Mutating a minibinder against chorismate mutase AroH

The target is chorismate mutase AroH: MVRGIRGAITVEEDTPEAIHQATRELLLKMLEANGIQSYEELAAVIFTVTEDLTSAFPAEAARQIGMHRVPLLSAREVPVPGSLPRVIRVLALWNTDTPQDRVRHVYLREAVRLRPDLESAQ

The starting minibinder is: DALEDFLADILVFVFKVVVKFFGDSSGEPKVKFPSVEIEEPESSGSFFANIIFSAKNVKSGETKRLRANLLVDKDGKKSSFAEEI

The predicted pose of the binder on its target:
């Protein structure tokens, strides 16, 4: 089966270091939370950034942690006025037998404000 | 200093990865490090390492090529990942 893993994190400033570090942190937490043992389990990883993040591709962080064989796509987030600023979102497509309600979605830093209540999904 | 603490964290984590993939039966494995990439913080306060290494179980002769990623954020919280490649 294929499941989507959602992730989100905020970035303190628009610099390549800050973007890459936040993205690496988010990706590693997503991998850990779901018990992923190899990048070969990932069919693809999709990133979005809010319009106020312009200095680097978050997909480069995936390469930095060694996702060399995983297809990656970076895109611009829909620019809804009043939405949370400096957000990186991730959708990872995961080859797994894990049921939909057992997938662990990850929201870090101020992006916890975007999280639906995931405690009921245990 | 902070870098020395991170280097020690790397060594501890590499040992844990060896135990994970070989178990306690590995004895004193032979380890080689063909690639070690470390990023020191400029503004984020976070350390990151991507390590490629091989470990050989000297009793069985089995060799594994492994990736280890370690991140320690500005608050000292750790995130990690390891896989056989």
């Amino acid at each position: 089966m294929v499941r989507g893993i959602r992730g989100a994190i905020t970035v303190e400033e628009d610099t390549p270091e800050a973007i890459h570090q936040a993205t690496r942190e988010l990706l590693l937490k997503m991998l850990e939370a779901n018990g992923i043992q190899s990048y070969e389990e990932l069919a693809a990883v999709i990133f979005t950034v809010t319009e106020d993040l312009t200095s680097a591709f978050p997909a480069e962080a995936a390469r930095q942690i060694g996702m060399h064989r995983v297809p990656l796509l970076s895109a611009r987030e829909v620019p809804v006025p009043g939405s949370l600023p400096r957000v990186i979102r991730v959708l990872a497509l995961w080859n797994t037998d894990t049921p939909q309600d057992r997938v662990r979605h990850v929201y870090l830093r101020e992006a916890v404000r975007l999280r639906p209540d995931l405690e009921s999904a245990q | 200093d902070a870098l020395e603490d991170f280097l020690a964290d790397i060594l501890v984590f590499v040992f844990k990865v060896v135990v994970k993939f070989f178990g306690d039966s590995s004895g004193e494995p032979k380890v080689k490090f063909p690639s070690v990439e470390i990023e020191e913080p400029e503004s984020s306060g976070s350390f990151f390492a991507n390590i490629i290494f091989s470990a050989k179980n000297v009793k069985s002769g089995e060799t594994k090529r492994l990736r280890a990623n370690l991140l320690v954020d500005k608050d000292g919280k750790k995130s990690s990942f390891a896989e056989e490649i």

Nothing here was measured; all structures and effects on binding are computed predictions.

The first design puts asparagine in place of Glu42, tyrosine in place of Asn50 and threonine in place of Leu71. In the starting binder, our parent, Glu42 makes a backbone hydrogen bond to target Glu17, Asn50 grazes target Gln64 and Ile65, and Leu71 lies against the target's helical Gln21, Arg24, Glu25 and Leu28. Computed binding is much weaker. No reliable pose emerges, and the three effects cannot be separated.

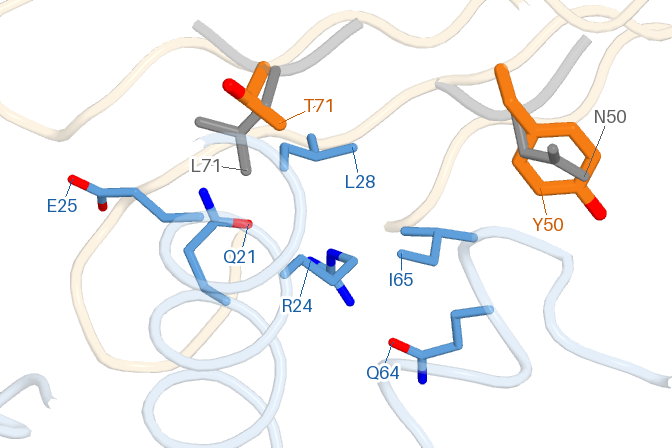
Threonine in place of Leu71 and tyrosine in place of Asn50, overlaid on the parent's pose near target Leu28 and Ile65, with old side chains gray, new ones orange and target residues blue. Each close-up shows one of several predicted models, with close polar atoms joined by dashes; only those that persist from model to model count as bonds in the text.

Next comes valine alone in place of Leu71, the strand 4 residue resting on that target helix. This is expected to weaken binding greatly, and the binder's placement becomes uncertain. Valine is hydrophobic but shorter, so this parent may depend on leucine's reach.

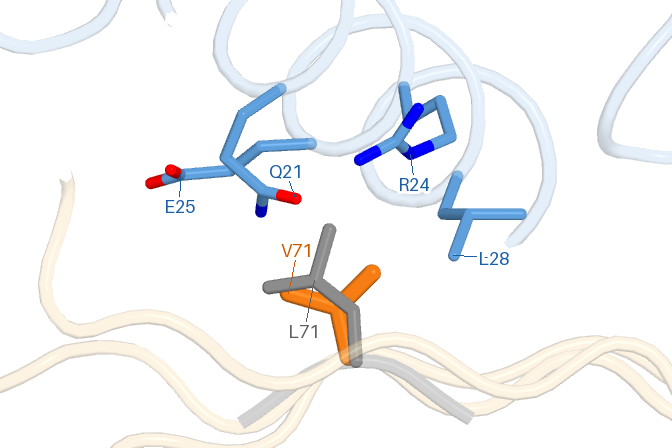
Valine in place of Leu71, beside target Gln21, Arg24, Glu25 and Leu28.

On binder strand 5, Glu83 rests against target Ser38 and Tyr39, hydrogen bonding to the serine and to the tyrosine's backbone. Glutamine in place of Glu83 is expected to leave affinity about the same. Both bonds survive, with some repacking around binder Asn69, Leu71 and Phe81, so the charge seems dispensable. The parent stays.

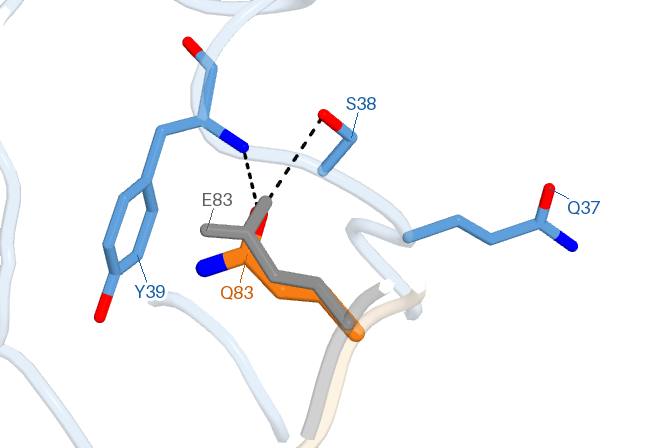
Glutamine in place of Glu83, beside target Gln37, Ser38 and Tyr39.

The next design has aspartate in place of Ser46, tyrosine in place of Phe48 and threonine in place of Arg67. Ser46 hydrogen bonds to target Gln21, Phe48 sits against target Arg24, Gln64 and Ile65, and Arg67 touches target Gly66. The calculation gives far weaker binding, with no dependable pose. Burying a new charge or hydroxyl could be costly, as could shortening residue 67, but none is tested alone.

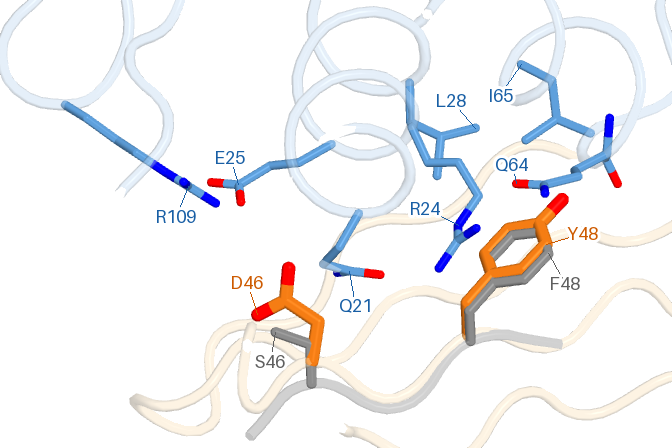
Tyrosine in place of Phe48 and aspartate in place of Ser46, overlaid on the parent's pose near target Gln21, Arg24 and Ile65.

Lysine in place of Leu71 changes the side chain that spans target Gln21, Arg24, Glu25 and Leu28. It is expected to weaken binding severely, and the complex is poorly defined. Lysine has length, but it probably replaces leucine's branched packing badly and brings a positive charge near target Arg24.

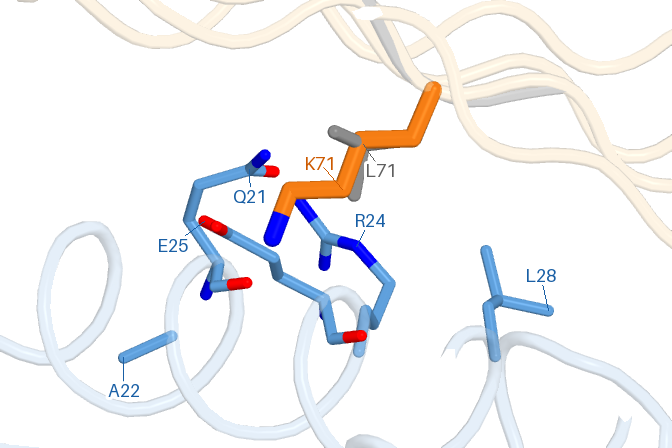
Lysine in place of Leu71, overlaid on the parent's pose near target Arg24, Glu25 and Leu28.

Asn50, on binder strand 3, only just reaches target Gln64 and Ile65. Glutamine in place of Asn50 is expected to leave affinity essentially intact. The longer amide hydrogen bonds to the backbone of target Gln64, and binder Asn69 bonds to that of target Ile65, while binder Phe48 loses its Gln64 contact. The new bonds may merely replace bonds to water, and the mutation is not kept.

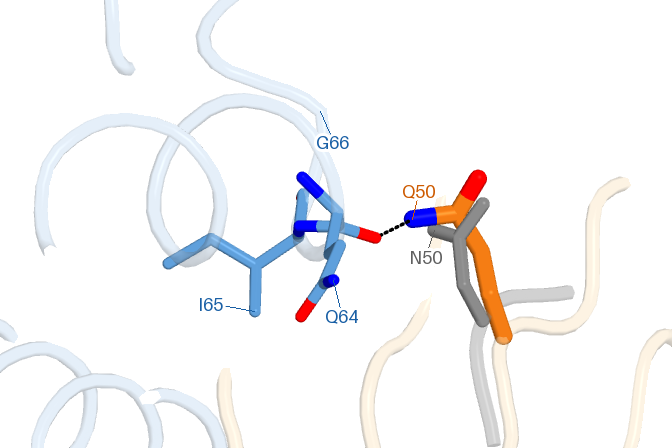
Glutamine in place of Asn50, beside target Gln64, Ile65 and Gly66.

Alanine in place of Leu71 offers a methyl group to the target helix where leucine covers Gln21, Arg24, Glu25 and Leu28. The computed result is much weaker binding, without a trustworthy pose. Together with valine and lysine, this suggests that the present parent relies on leucine's size and shape.

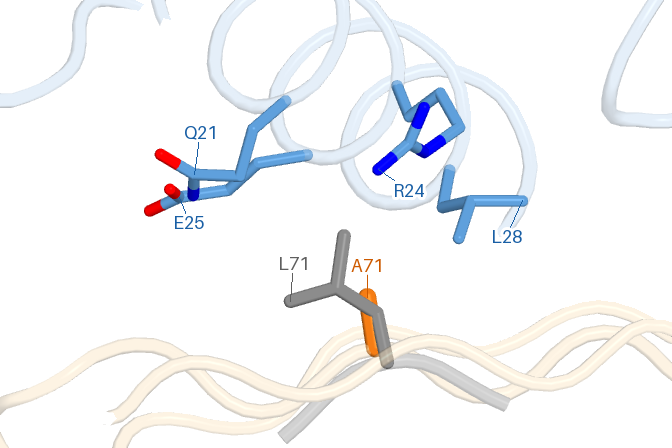
Alanine in place of Leu71, beside target Gln21, Arg24, Glu25 and Leu28.

Arg67, on binder strand 4, leans on Gly66 in a target loop. Tyrosine in place of Arg67 is expected to weaken binding. The model cannot place this design with confidence; perhaps a rigid ring fits the loop less easily than flexible arginine.

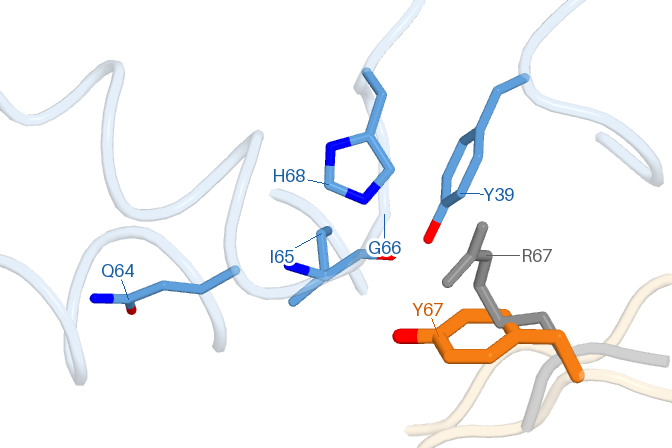
Tyrosine in place of Arg67, near target Tyr39, Gly66 and His68.

Val19 lies on binder helix 1 and has no lasting contact with the target. Lysine in place of Val19 is expected to raise affinity. The lysine makes no steady contact either, although binder Asn69 gains a hydrogen bond to the backbone of target Ile65. That bond also appeared with Gln50, to no benefit, so the contacts do not really explain the gain. This design becomes the parent.

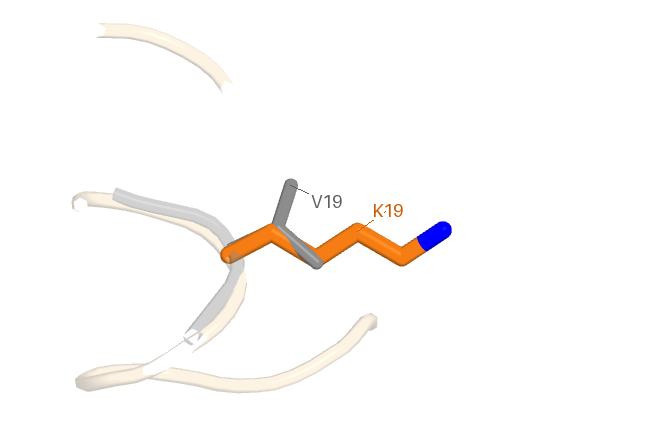
Lysine in place of Val19, with no target residue close enough to draw.

Onto this parent go arginine in place of Glu42, asparagine in place of Lys78 and serine in place of Phe81. Glu42 and Lys78 make backbone hydrogen bonds to target Glu17 and Lys29 respectively, and Phe81 nestles among target Leu31, Gln37, Ser38 and Tyr39. Binding is computed to be far weaker, with no settled pose. Losing the aromatic ring is a plausible cause, though the other mutations may contribute.

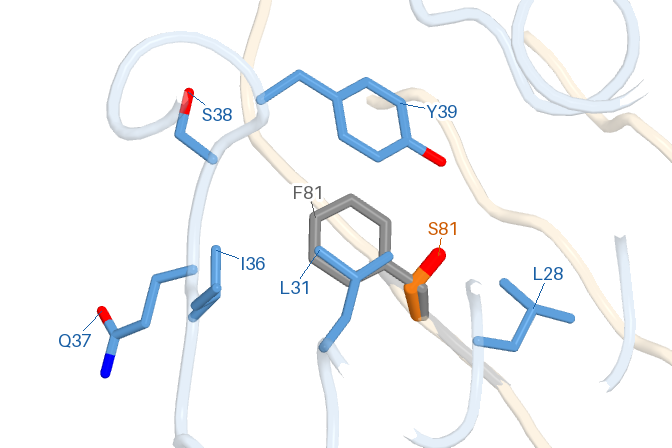
Serine in place of Phe81, overlaid on the parent's pose near target Leu31, Gln37, Ser38 and Tyr39.

Another design combines aspartate in place of Pro41, valine in place of Leu71 and glutamine in place of Glu83. Pro41, on strand 2, brushes target Glu17, Leu71 covers the target helix from Gln21 to Leu28, and Glu83 bonds to target Ser38 and Tyr39. The combination is expected to improve binding greatly, and it becomes the parent.

Asp41 now lies against target Gln21, Val71 keeps target Arg24, Glu25 and Leu28, and Gln83 retains the packing and backbone bond with target Tyr39. Binder Phe47 gains a backbone hydrogen bond to target Gln21 and binder Ser43 meets target Glu13, while binder Asn69 loses its hydrogen bonds and Phe48 leaves target Gln64. Earlier, valine alone was very unfavorable and glutamine neutral. Removing the proline may let the strand and adjoining loop settle so that a shorter residue 71 suffices, but no design isolates that effect, and Lys19 is now present too.

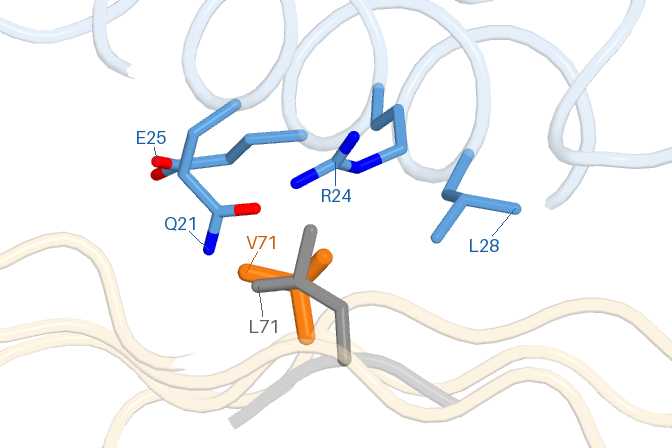
Valine in place of Leu71, with target Gln21, Arg24, Glu25 and Leu28.

Next are aspartate in place of Ala8, alanine in place of Pro34 and asparagine in place of Lys77, all at binder positions without steady target contacts. Affinity is expected to stay about level. The new residues also stay clear of the target, and although binder Ser80 gains hydrogen bonds to target Glu32, these apparently add little. The parent is retained.

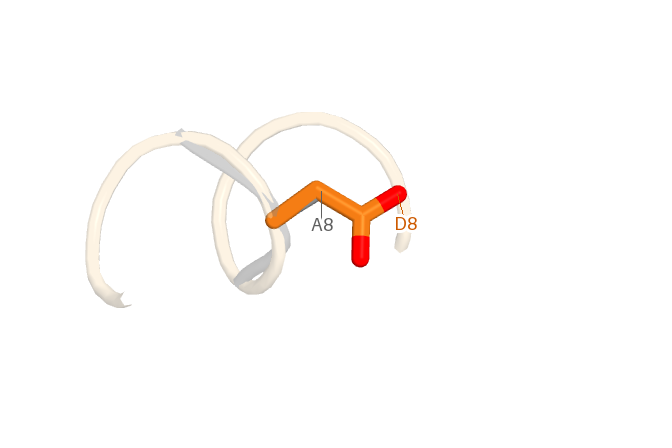
Aspartate in place of Ala8, with no target residue close enough to draw.

Glutamate in place of Lys16 reverses a charge on binder helix 1, at a site with no persistent target contact. The prediction is much weaker binding, and the pose is unreliable. Direct contacts offer no explanation, though an effect on the binder's fold or overall charge is possible.

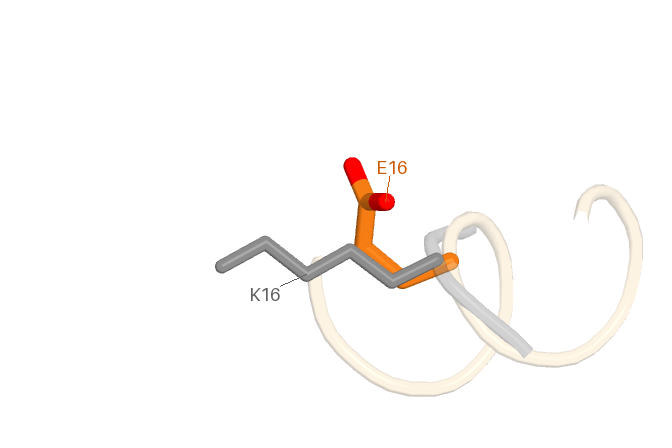
Glutamate in place of Lys16, with no target residue in drawing range.

The following design carries asparagine in place of Phe47, leucine in place of Phe48 and tyrosine in place of Leu70. Phe47 makes the backbone bond to target Gln21, Phe48 presses against target Arg24 and Ile65, and Leu70 skims target Leu28. These mutations are expected to weaken binding sharply, and no clear pose remains. Changing three hydrophobic strand residues could disturb both the interface and the binder's own packing.

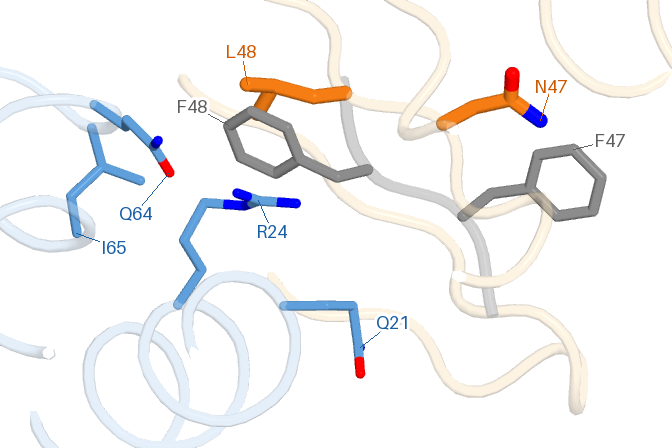
Leucine in place of Phe48 and asparagine in place of Phe47, near target Gln21, Arg24, Gln64 and Ile65.

In the current parent, the loop residue Glu42 no longer holds a steady target contact. Lysine in place of Glu42 is expected to lower affinity. Lysine finds no partner either, so the contacts leave this loss unexplained.

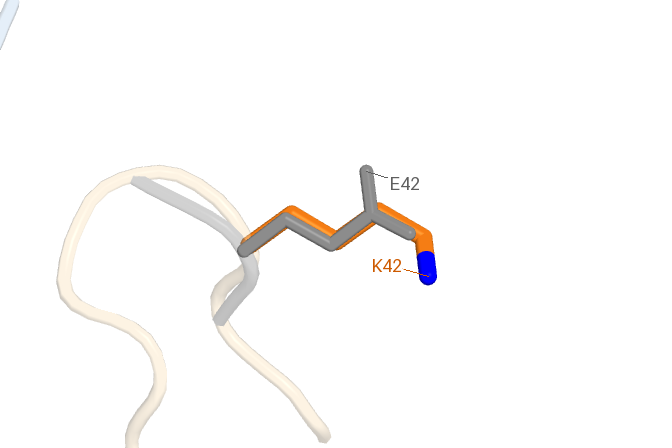
Lysine in place of Glu42, with no target residue close enough to draw.

Then come lysine in place of Ser43, aspartate in place of Asn50 and asparagine in place of Arg67. Ser43 sits against target Glu12 and Glu13, Asn50 grazes target Gln64, and Arg67 rests on target Gly66. Computed binding is far weaker, and the placement is uncertain. Lysine might seem suited to two glutamates, but its bulk or either accompanying mutation could outweigh any attraction.

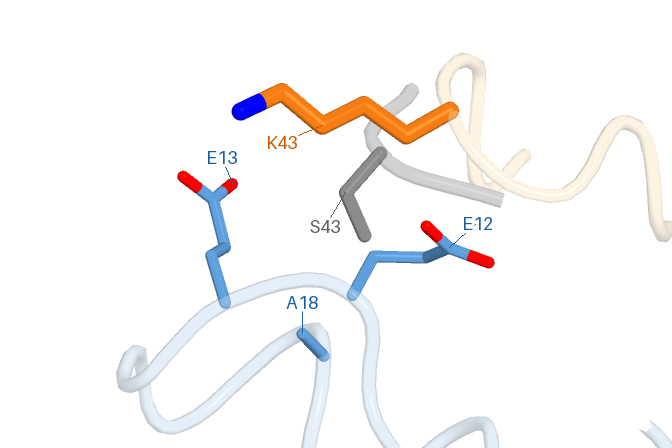
Lysine in place of Ser43, near target Glu12, Glu13 and Ala18.

Glu37, on binder strand 2, does not consistently touch the target. Aspartate in place of Glu37 is expected to leave binding much as it is. It keeps the charge and likewise makes no steady contact, which probably accounts for the tolerance. It is not carried forward.

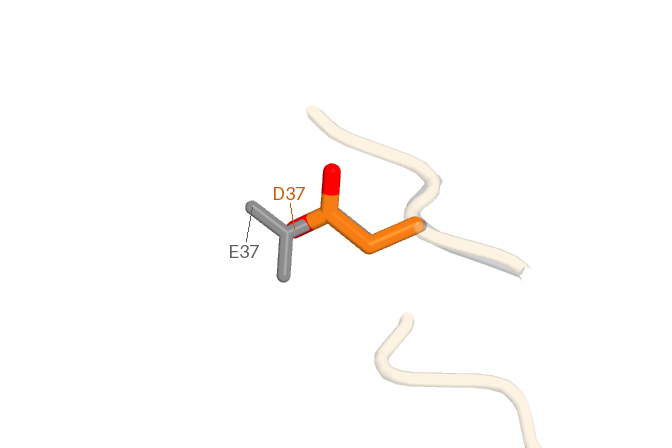
Aspartate in place of Glu37, with no target residue in drawing range.

Aspartate in place of Ser43 changes the binder loop where it meets target Glu12 and Glu13. This is expected to lower affinity greatly. The new carboxylate sits close to Glu13, binder Phe47 loses its bond to target Gln21, and binder Ser79 comes away from target Lys29. Charge repulsion likely shifts the binder enough to loosen these other contacts.

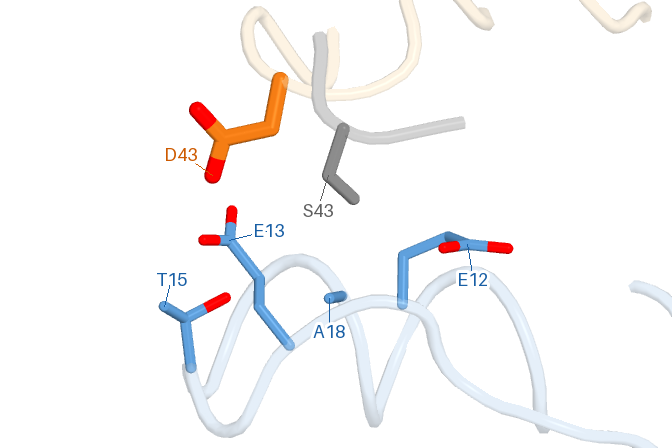
Aspartate in place of Ser43, near target Glu12, Glu13, Thr15 and Ala18.

Arginine in place of Glu40 reverses a charge on binder strand 2, where the glutamate has no regular target partner. The calculation gives much weaker binding. Arginine has no such partner either, and the contacts do not reveal the cause.

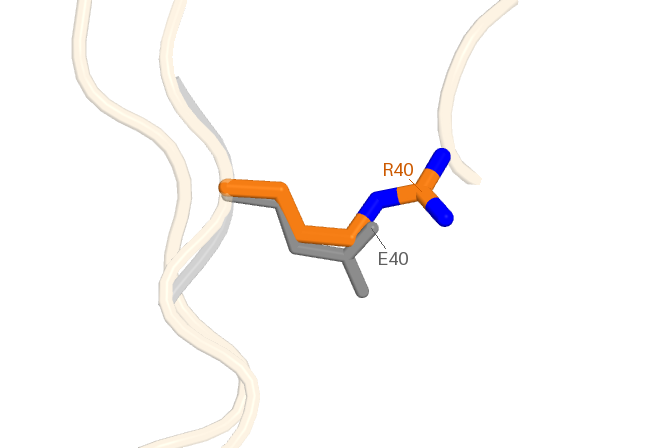
Arginine in place of Glu40, with no target residue close enough to draw.

The best design overall has lysine in place of Val19, aspartate in place of Pro41, valine in place of Leu71 and glutamine in place of Glu83. Its interface is confidently modelled, and it is predicted to bind far better than the start.

Its sequence is: DALEDFLADILVFVFKVVKKFFGDSSGEPKVKFPSVEIEEDESSGSFFANIIFSAKNVKSGETKRLRANLVVDKDGKKSSFAQEI

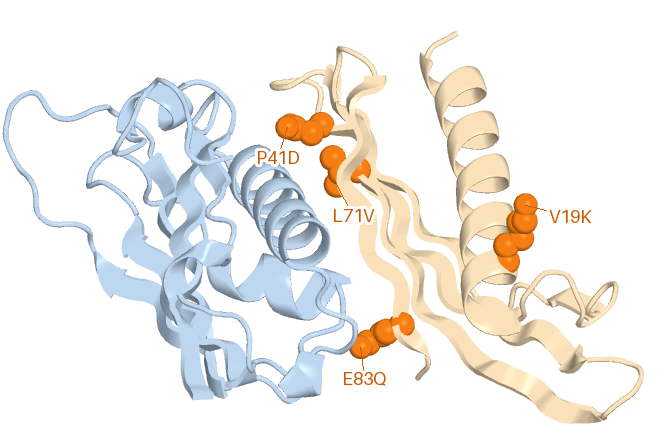
The whole final complex, with the target pale blue, the binder pale orange and side chains that differ from the start as orange spheres.

The predictions favor a binder that lays its sheet across the target helix bearing Gln21, Arg24, Glu25 and Leu28, with hydrophobic side chains at the center. Binder Phe48 meets target Arg24 and Ile65, and binder Phe81 meets target Leu31 and Gln37 through Tyr39; both rings seem worth keeping, although they were only replaced in combinations. Position 71 favors a branched aliphatic residue matched to its setting: leucine in the starting binder, and valine only alongside Lys19, Asp41 and Gln83.

Around that center, the favored contacts are largely polar. Binder Glu39 forms a salt bridge with target Arg24, while binder Asp41, Ser46 and the Phe47 backbone gather around target Gln21. Binder Arg67 rests on target Gly66, and either glutamate or glutamine at position 83 can bond to the backbone of target Tyr39. Small, neutral Ser43 suits the approach to target Glu12 and Glu13.

The predictions argue against an acid at binder position 43, alanine or lysine at 71, and tyrosine at 67. They also disfavor charge reversals at 16, 40 and 42 while favoring lysine at 19, so a position without steady target contacts cannot be assumed free to change.